Mutating a nanobody against a Bacteroidota response regulatory domain-containing protein

Target, a response regulatory domain-containing protein from Bacteroidota (possibly a single domain of it): MKKGKVILIVDDNLNFVDRMISLLEEEANISHTVVATDFEEAKIQLNLENPDVVLLDINLPGKNGIEILKHIREKNYQCEVIMITNHFDEYYRQQCFDLGAKHFIDKSNDFGKVPSIIRESAVAN

Starting nanobody, numbered sequentially along the chain: QVQLQESGGGLVQAGGSLRLSCAASGSISSNDAMGWYRQAPGKQREFVAISGKVYTSIAGSVKGRFTISRDNAKNTVYLQMNSLEPEDTAVYYCNVVSPGQVYWGQGTQVTVSA

Computed backbone of the complex, before any changes:
């Protein structure tokens, strides 16, 4: 079997985080999941855990999730970024794709798609 | 700043159990994640378990054998290690992940004999 994926969730909505962790617990291809609730914690978790997949919300306290996406590109992390948000401005969507996000999905309506997107992701490293 | 003190390591026969403790002192919040990593000789440090405010995560390689728990009143995280195997032999490190910084303990040796 392939080594399980390390997942980083970046979101300050703790109820959403709890629901996402519960959804992902059923996935045999996940090694472990870690969480960051703001930009500074996300930088630490990226370095500490070297995640394969990042689930990234735009609306965060302080610097927003687009700043985290810029940081990922700037530091050349090899993770796949899935934007998962209720913030659907087409400008933001296009900006995220230009910065290298692979998916941009609706937090409320597409929540259940996350496991399949992770299963289809190439395992980095 | 945060200081971490691990305890509970030692020598144990395969199949045995140990409980590691890590007490944090200093400027720590109940929202800060506390976790365990381990490093065997000649290997990279590997994730074991983490306890965050709303989540816990345990490495698949030890799931079902190891359990993490936390006492926020004592700022202490515990790692219960059951059904120990020689491959679990390592120095076990506690950490605290705070905004902007990671703090590490000095480590405690766990040795599992056949």
């Amino acid at each position: 079997m392939k080594k399980g994926k390390v997942i980083l969730i970046v979101d300050d909505n703790l109820n959403f985080v709890d629901r996402m962790i519960s959804l992902l617990e059923e996935e045999a291809n996940i090694s472990h999941t870690v969480v960051a609730t703001d930009f500074e914690e996300a930088k630490i978790q990226l370095n500490l855990e070297n995640p394969d997949v990042v689930l990234l919300d735009i609306n965060l306290p302080g610097k927003n999730g687009i700043e985290i996406l810029k940081h990922i590109r700037e530091k050349n992390y090899q993770c796949e970024v899935i934007m998962i948000t209720n913030h659907f401005d087409e400008y933001y969507r296009q900006q995220c794709f230009d910065l290298g996000a692979k998916h941009f999905i609706d937090k409320s309506n597409d929540f259940g798609k996350v496991p399949s997107i992770i299963r289809e992701s190439a395992v980095a490293n | 700043q945060v200081q971490l003190q691990e305890s509970g390591g030692g020598l144990v026969q395969a199949g045995g159990s140990l409980r590691l403790s890590c007490a944090a002192s200093g400027s720590i919040s109940s929202n800060d994640a506390m976790g365990w990593y381990r490093q065997a000789p000649g290997k990279q440090r590997e994730f074991v378990a983490i306890s965050g405010k709303v989540y816990t995560s345990i490495a698949g390689s030890v799931k079902g054998r190891f359990t993490i728990s936390r006492d926020n009143a004592k700022n202490t995280v515990y790692l219960q290690m059951n059904s120990l195997e020689p491959e679990d032999t390592a120095v076990y490190y506690c950490n605290v992940v705070s905004p902007g910084q990671v703090y590490w303990g000095q480590g405690t040796q766990v040795t599992v004999s056949a």

All structures and effects described here came from structure prediction, and binding was never measured.

The first mutant combined Tyr55→Leu, Ser57→Pro and Ile58→Leu in the binder's CDR2. Tyr55 had rested against target Ile21, Val34 and Val35 and hydrogen-bonded to the Val35 backbone. Ser57 had bonded to the backbone of target Thr33, and Ile58 had grazed target Ser31 and His32. Predicted binding was much weaker, so the starting design remained the running best. The mutant could not be placed reliably on the target. Losing the aromatic ring and the serine hydroxyl may both have mattered.

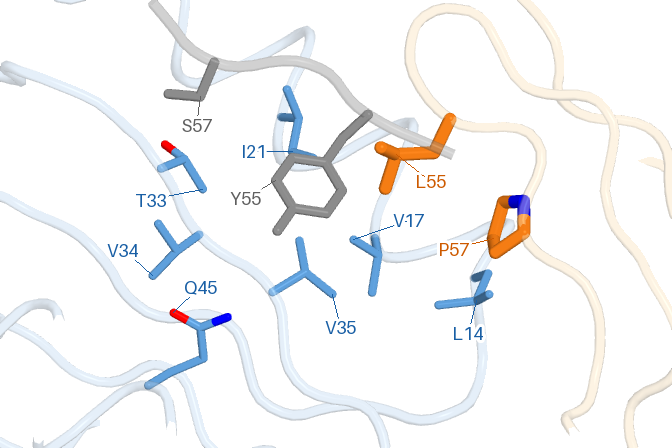
Tyr55→Leu and Ser57→Pro near target Ile21, Thr33, Val34 and Val35, with old side chains gray, new ones orange and target residues blue. Throughout, dashed lines are the polar contacts of just the one model drawn; the text goes by what most predictions agree on, which may be fewer bonds.

The second mutant carried Ala33→Gln in CDR1 with Lys53→Leu and Ile58→Tyr in CDR2. Ala33 had made no lasting contact, Lys53 had leaned on target Leu14, and Ile58 had brushed target Ser31 and His32. Predicted binding was much stronger, and this became the running best. Gln33 just reached target Val35 and Gln45, Leu53 stayed on target Leu14, and Tyr58 added a faint contact with target Glu25. Binder Phe47 and Ile50 settled onto target Val34, and binder Val54 onto target Asp18, although Tyr55 lost its hydrogen bond. The broader packing probably explained the gain, but no single mutation could be credited.

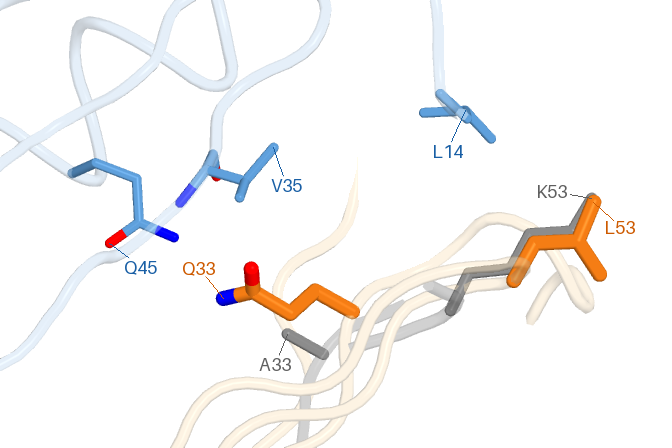
Lys53→Leu and Ala33→Gln with target Leu14, Val35 and Gln45.

Gln101→Glu changed a CDR3 residue that had only skimmed target Ile44. Predicted binding was essentially unchanged, and the mutation was not kept. Glutamate made the same marginal contact, suggesting a position too peripheral for the added charge to matter.

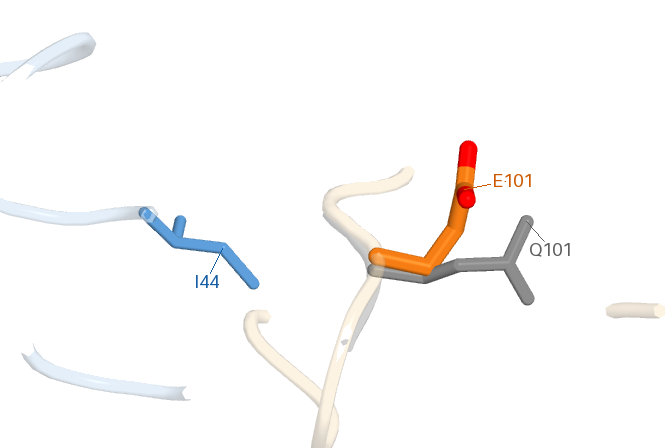
Gln101→Glu beside target Ile44.

Next came Tyr55→Lys, Ser57→Asp and Ala59→Pro. In the running best, Tyr55 lay against target Leu14, Val17, Asp18 and Ile21 on a helix and Val35 on a strand. Ser57 touched target Ile21 and bonded to the Thr33 backbone, while Ala59 grazed target Ser31 and His32. These mutations were expected to hurt badly, and no dependable complex emerged. Placing charges against a largely nonpolar patch was a plausible cause.

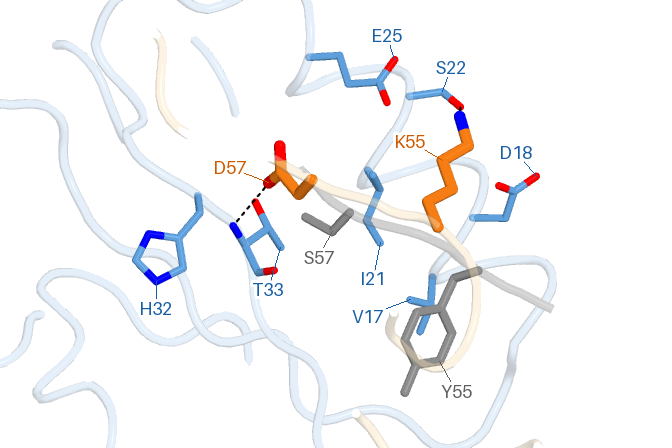
Tyr55→Lys and Ser57→Asp with target Asp18, Ile21, Glu25 and Thr33.

Tyr58→Leu and Ala59→Thr were combined with the framework mutation Asn95→Arg. The old contacts had all been light: both CDR2 residues with target Ser31 and His32, Tyr58 also with target Glu25, and Asn95 with target Leu48. Predicted binding was greatly reduced, and the binder's position became uncertain. Such faint contacts did not explain so large a loss.

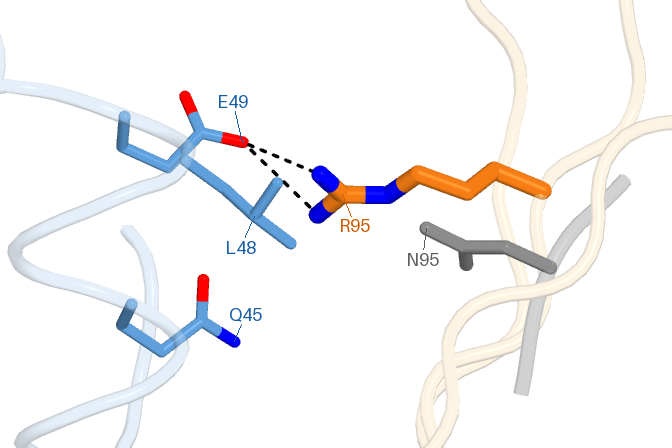
Asn95→Arg near target Gln45, Leu48 and Glu49.

Another mutant carried Tyr55→Phe, Tyr58→Asn and Ser98→His. Tyr55 had covered the target's helix-and-strand patch, Tyr58 had brushed target Glu25, Ser31 and His32, and Ser98 in CDR3 had skimmed target Ile44. Predicted binding stayed about the same, and the running best was retained. Phe55 kept all of tyrosine's packing partners, while Asn58 and His98 remained peripheral. Binder Lys63 exchanged its packing and salt bridge with target Glu25 for a bond to that residue's backbone, and binder Val54 left target Asp18. The ring at position 55 seemed to matter more than its hydroxyl.

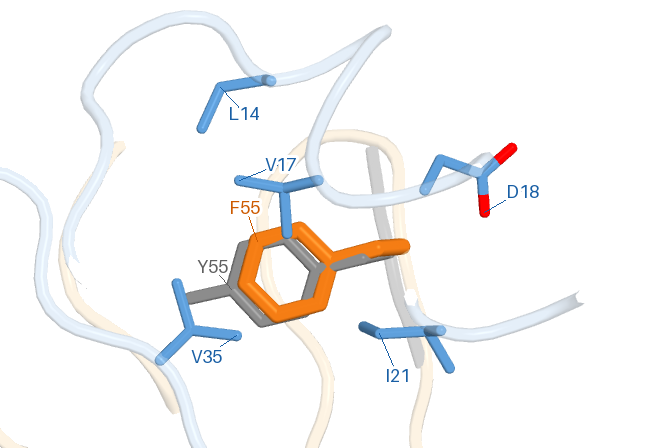
Tyr55→Phe among target Leu14, Val17, Asp18, Ile21 and Val35.

Ser57→Asp, Ala59→Phe and Gly100→Leu followed. Ser57 had contacted target Ile21 and the Thr33 backbone, Ala59 had grazed target Ser31 and His32, and Gly100 had just reached target Glu40 and Ile44. The result was far weaker predicted binding, with no trustworthy docked arrangement. Aspartate may have been a poor neighbor for the nonpolar target Ile21, though the added bulk at the other positions could also have interfered.

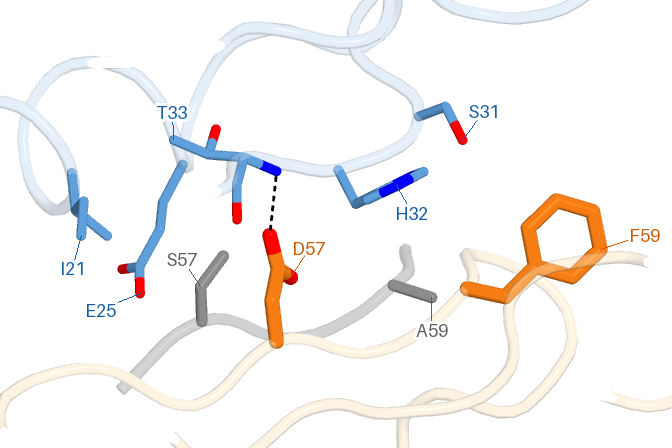
Ser57→Asp and Ala59→Phe with target Ile21, Ser31, His32 and Thr33.

Val102→Leu lengthened a CDR3 side chain that had scarcely reached target Ile44. Predicted binding improved, and the mutation joined the running best. Leu102 packed against both Ile44 and Leu48, a turn apart on a target helix, and binder Tyr37 also gained packing on Leu48. The extra carbon apparently let the side chain cover a hydrophobic surface for which valine was too short.

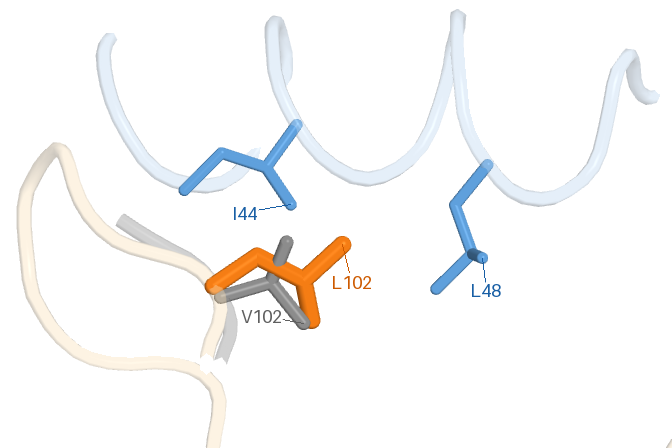
Val102→Leu with target Ile44 and Leu48.

Ser57→Thr added a methyl group to the residue that touched target Ile21 and bonded to the Thr33 backbone. This was expected to hurt. Thr57 preserved those contacts and added packing on target Thr33, but binder Tyr55 lost its packing on target Asp18. The branched side chain may have crowded the site and disturbed the nearby ring.

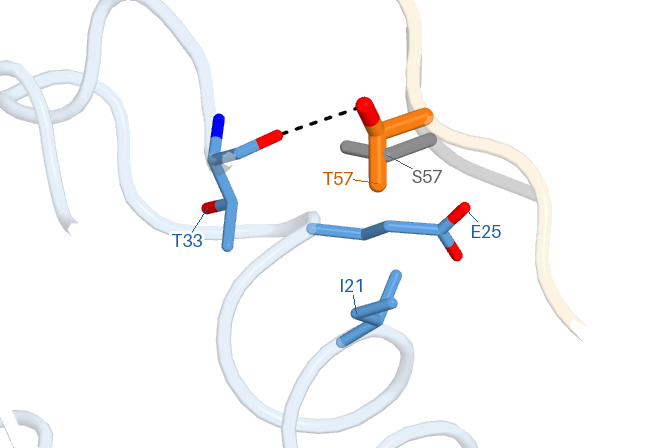
Ser57→Thr near target Ile21, Glu25 and Thr33.

Tyr55→Arg replaced the ring lying on target Leu14, Val17, Asp18, Ile21 and Val35. Predicted binding was sharply reduced. Arg55 formed salt bridges with target Asp18 and Glu25, bonded to Ser22 and still touched Ile21, but the binder shifted. Its Phe47 and Ile50 left target Val34, and its Gln33 lost a hydrogen bond to the target Val35 backbone that was present in the running best. The new charge pairs apparently could not replace a ring that kept the binder seated on the strand.

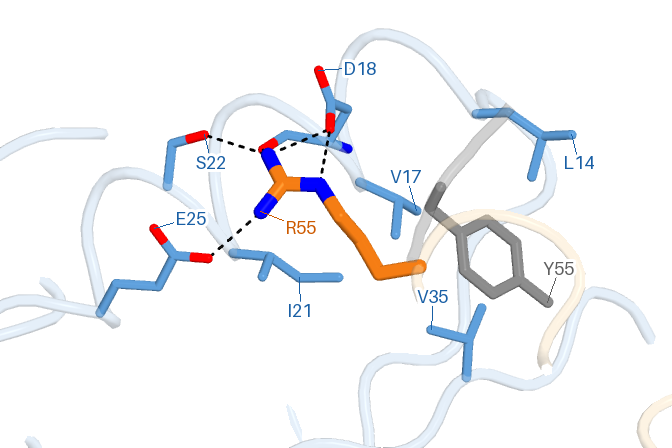
Tyr55→Arg with target Asp18, Ile21, Ser22, Glu25 and Val35.

Tyr58→Met, Ala59→Pro and Gly100→Pro were tried together. Tyr58 had bonded through its own backbone to target Glu25, Ala59 had brushed target Ser31 and His32, and Gly100 had skimmed target Glu40 and Ile44. Predicted binding was little changed, so none was carried forward. The new residues made only light contacts. Binder Pro99 gained packing on target Glu41, but binder Asp32 drew near that like charge, and binder Gln33 and Gly60 lost hydrogen bonds. Gains and losses may have cancelled.

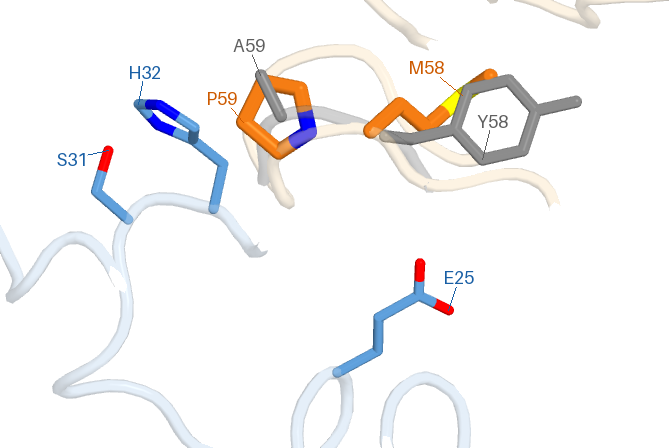
Tyr58→Met and Ala59→Pro near target Glu25, Ser31 and His32.

The next mutant combined Ile50→Phe, Tyr55→Trp and Ala59→Gly. Ile50 had rested on target Val34, Tyr55 on the patch around target Ile21, and Ala59 lightly on target Ser31 and His32. Predicted binding was much weaker. Phe50 reached target Val34 and Val35, and Trp55 kept tyrosine's partners except Asp18. Binder Gln33 gained packing on target Val35 but lost its bond to Gln45, Ser57 left target Ile21, and Lys63 lost its salt bridge to target Glu25. The larger rings may have propped the surfaces apart, or glycine may have loosened the loop.

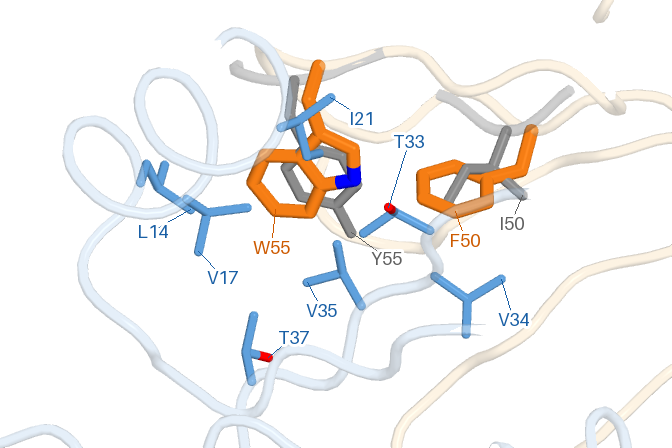
Tyr55→Trp and Ile50→Phe with target Leu14, Ile21, Val34 and Val35.

Tyr55→Met, Ser57→Lys and Val97→Tyr altered the ring on the target's helix-and-strand patch, the serine bonded to target Thr33, and a CDR3 valine packed against target Ile44. Together they were expected to hurt severely. The model found no convincing placement, so new contacts could not be assigned. Loss of the ring and crowding at positions 57 or 97 were all possible causes.

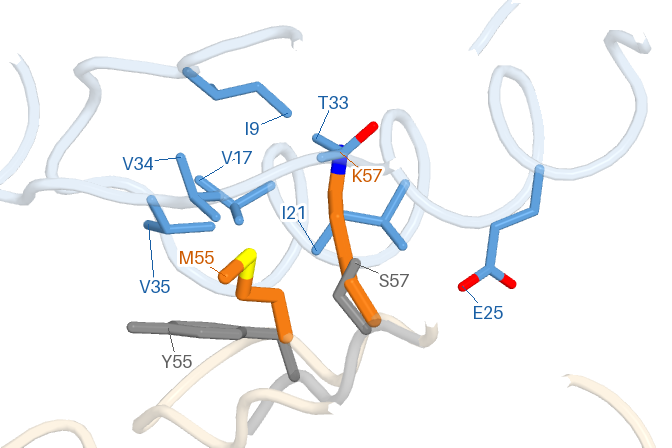
Tyr55→Met and Ser57→Lys, overlaid on the earlier design's pose, with target Val17, Ile21, Thr33 and Val35.

Leu53→Gln put a polar side chain where leucine had packed against target Leu14. Predicted binding was effectively unchanged, and leucine stayed. Gln53 only grazed Leu14, which suggested that close hydrophobic contact from this position contributed little.

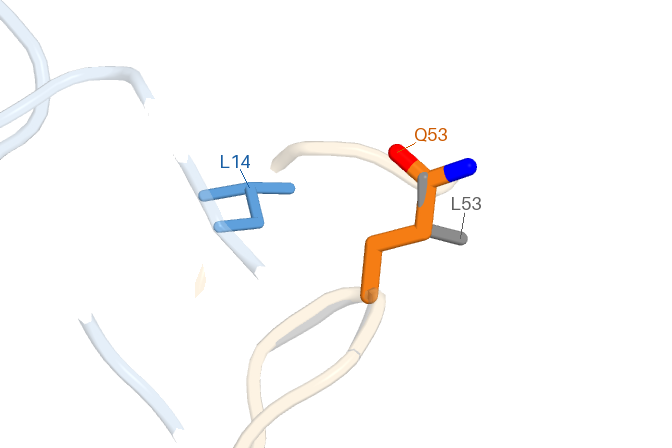
Leu53→Gln beside target Leu14.

Gln33→Leu, Leu53→Phe and Tyr58→Glu came next. Gln33 had hydrogen-bonded to target Gln45 and the Val35 backbone, Leu53 had touched target Leu14, and the Tyr58 backbone had bonded to target Glu25. Predicted binding was far weaker, and the complex could not be modelled with confidence. Leucine's inability to make glutamine's side-chain bonds was one likely factor and repulsion between binder Glu58 and target Glu25 another, but neither was tested alone.

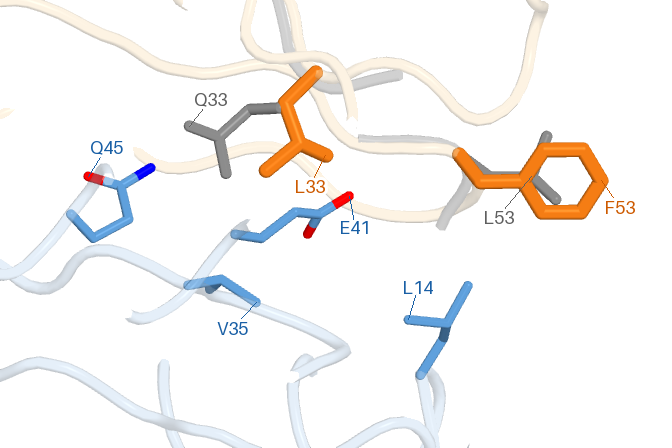
Gln33→Leu and Leu53→Phe, overlaid on the earlier design's pose, with target Leu14, Val35 and Gln45.

A further mutant carried Tyr55→His, Ser57→Thr and Ser98→Arg. Tyr55 had spanned the target's helix and strand, Ser57 had contacted target Ile21 and Thr33, and Ser98 had brushed target Glu41 and Ile44. A large reduction in predicted binding followed. His55 touched target Ile21 and bonded to the Thr33 backbone, while Thr57 and Arg98 made only glancing contacts. The binder shifted, losing its packing on target Val34 and its bond to the Val35 backbone. The smaller, polar ring probably added to the cost already seen for Thr57.

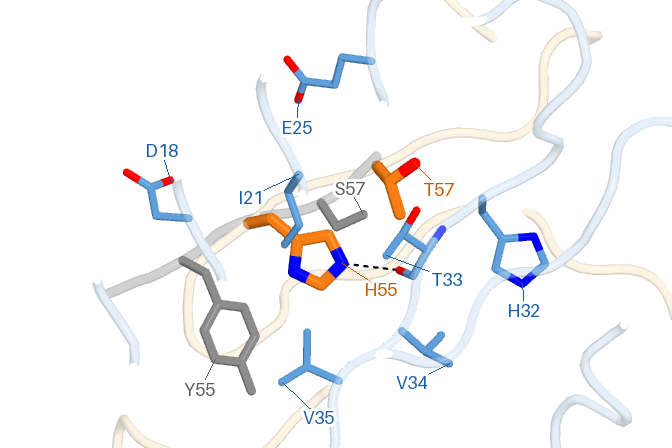
Tyr55→His and Ser57→Thr with target Ile21, His32, Thr33 and Val34.

Ser57→Asn introduced an amide where serine had met target Ile21 and the Thr33 backbone. Predicted binding was reduced. Asn57 kept both contacts and packed against Thr33, and binder Pro99 reached target Glu41. However, binder Asp32 approached that same acid, and binder Gln33, Tyr55 and Lys63 lost interactions with target Gln45, Leu14 and Glu25, respectively. As with threonine, a larger residue seemed to fit locally at the expense of contacts elsewhere.

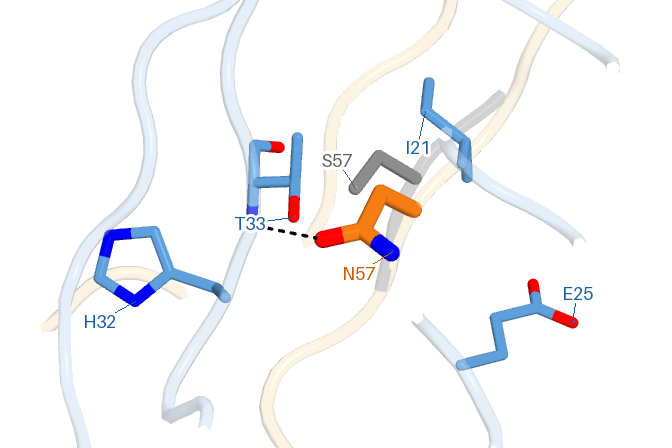
Ser57→Asn near target Ile21, Glu25, His32 and Thr33.

Leu53→Asn, Tyr55→His and Tyr58→Met replaced residues that had contacted target Leu14, the patch around Ile21, and Glu25, respectively. Predicted binding was much weaker. His55 packed only on target Ile21 and Val35 and bonded to the Thr33 backbone, while Asn53 and Met58 hardly reached the target. Binder Gln33, Phe47 and Ser57 each lost a contact. Histidine was the likeliest cause, since Met58 and a polar residue at 53 had been tolerated before.

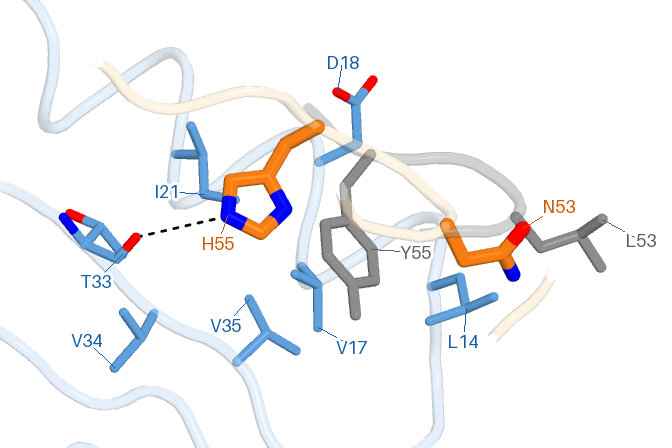
Tyr55→His and Leu53→Asn with target Leu14, Ile21, Thr33 and Val35.

The overall best design carried Ala33→Gln, Lys53→Leu, Ile58→Tyr and Val102→Leu, and its predicted binding was much stronger than that of the starting nanobody.

Its sequence: QVQLQESGGGLVQAGGSLRLSCAASGSISSNDQMGWYRQAPGKQREFVAISGLVYTSYAGSVKGRFTISRDNAKNTVYLQMNSLEPEDTAVYYCNVVSPGQLYWGQGTQVTVSA

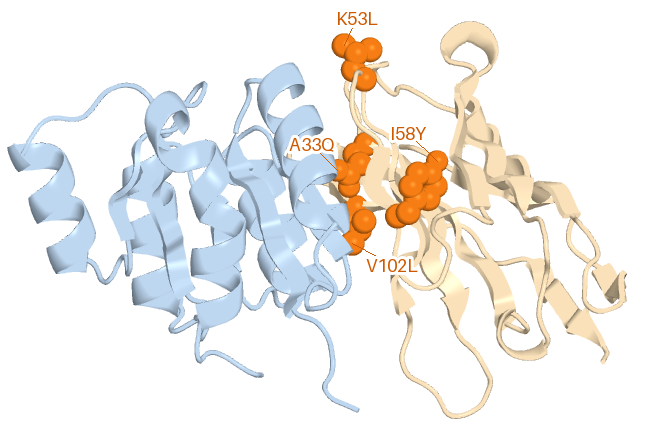
The final complex, with the target pale blue, the binder pale orange and side chains that differ from the start as orange spheres.

Against this target, the predictions favored a tyrosine or phenylalanine at binder position 55, covering target Leu14, Val17, Asp18, Ile21 and Val35, and a small serine at 57, bonded to the target Thr33 backbone. They also favored leucine at 102, long enough to span target Ile44 and Leu48 alongside binder Tyr37, Val97 and Trp104. In the best model, binder Phe47 and Ile50 covered target Val34, binder Gln33 bonded to target Gln45 and the Val35 backbone, and binder Lys63 paired with target Glu25, although none of these was tested alone. Binder positions 53, 58, 59, 98, 100 and 101 tolerated some substitutions.

The predictions disfavored arginine at 55, despite its salt bridges, and even modest enlargement at 57. Mutants with leucine, methionine, lysine, histidine or tryptophan at 55 also fared poorly, though always alongside other mutations. Overall, they favored extending hydrophobic contact where a side chain fell short, while leaving the binder's fit along the target strand undisturbed.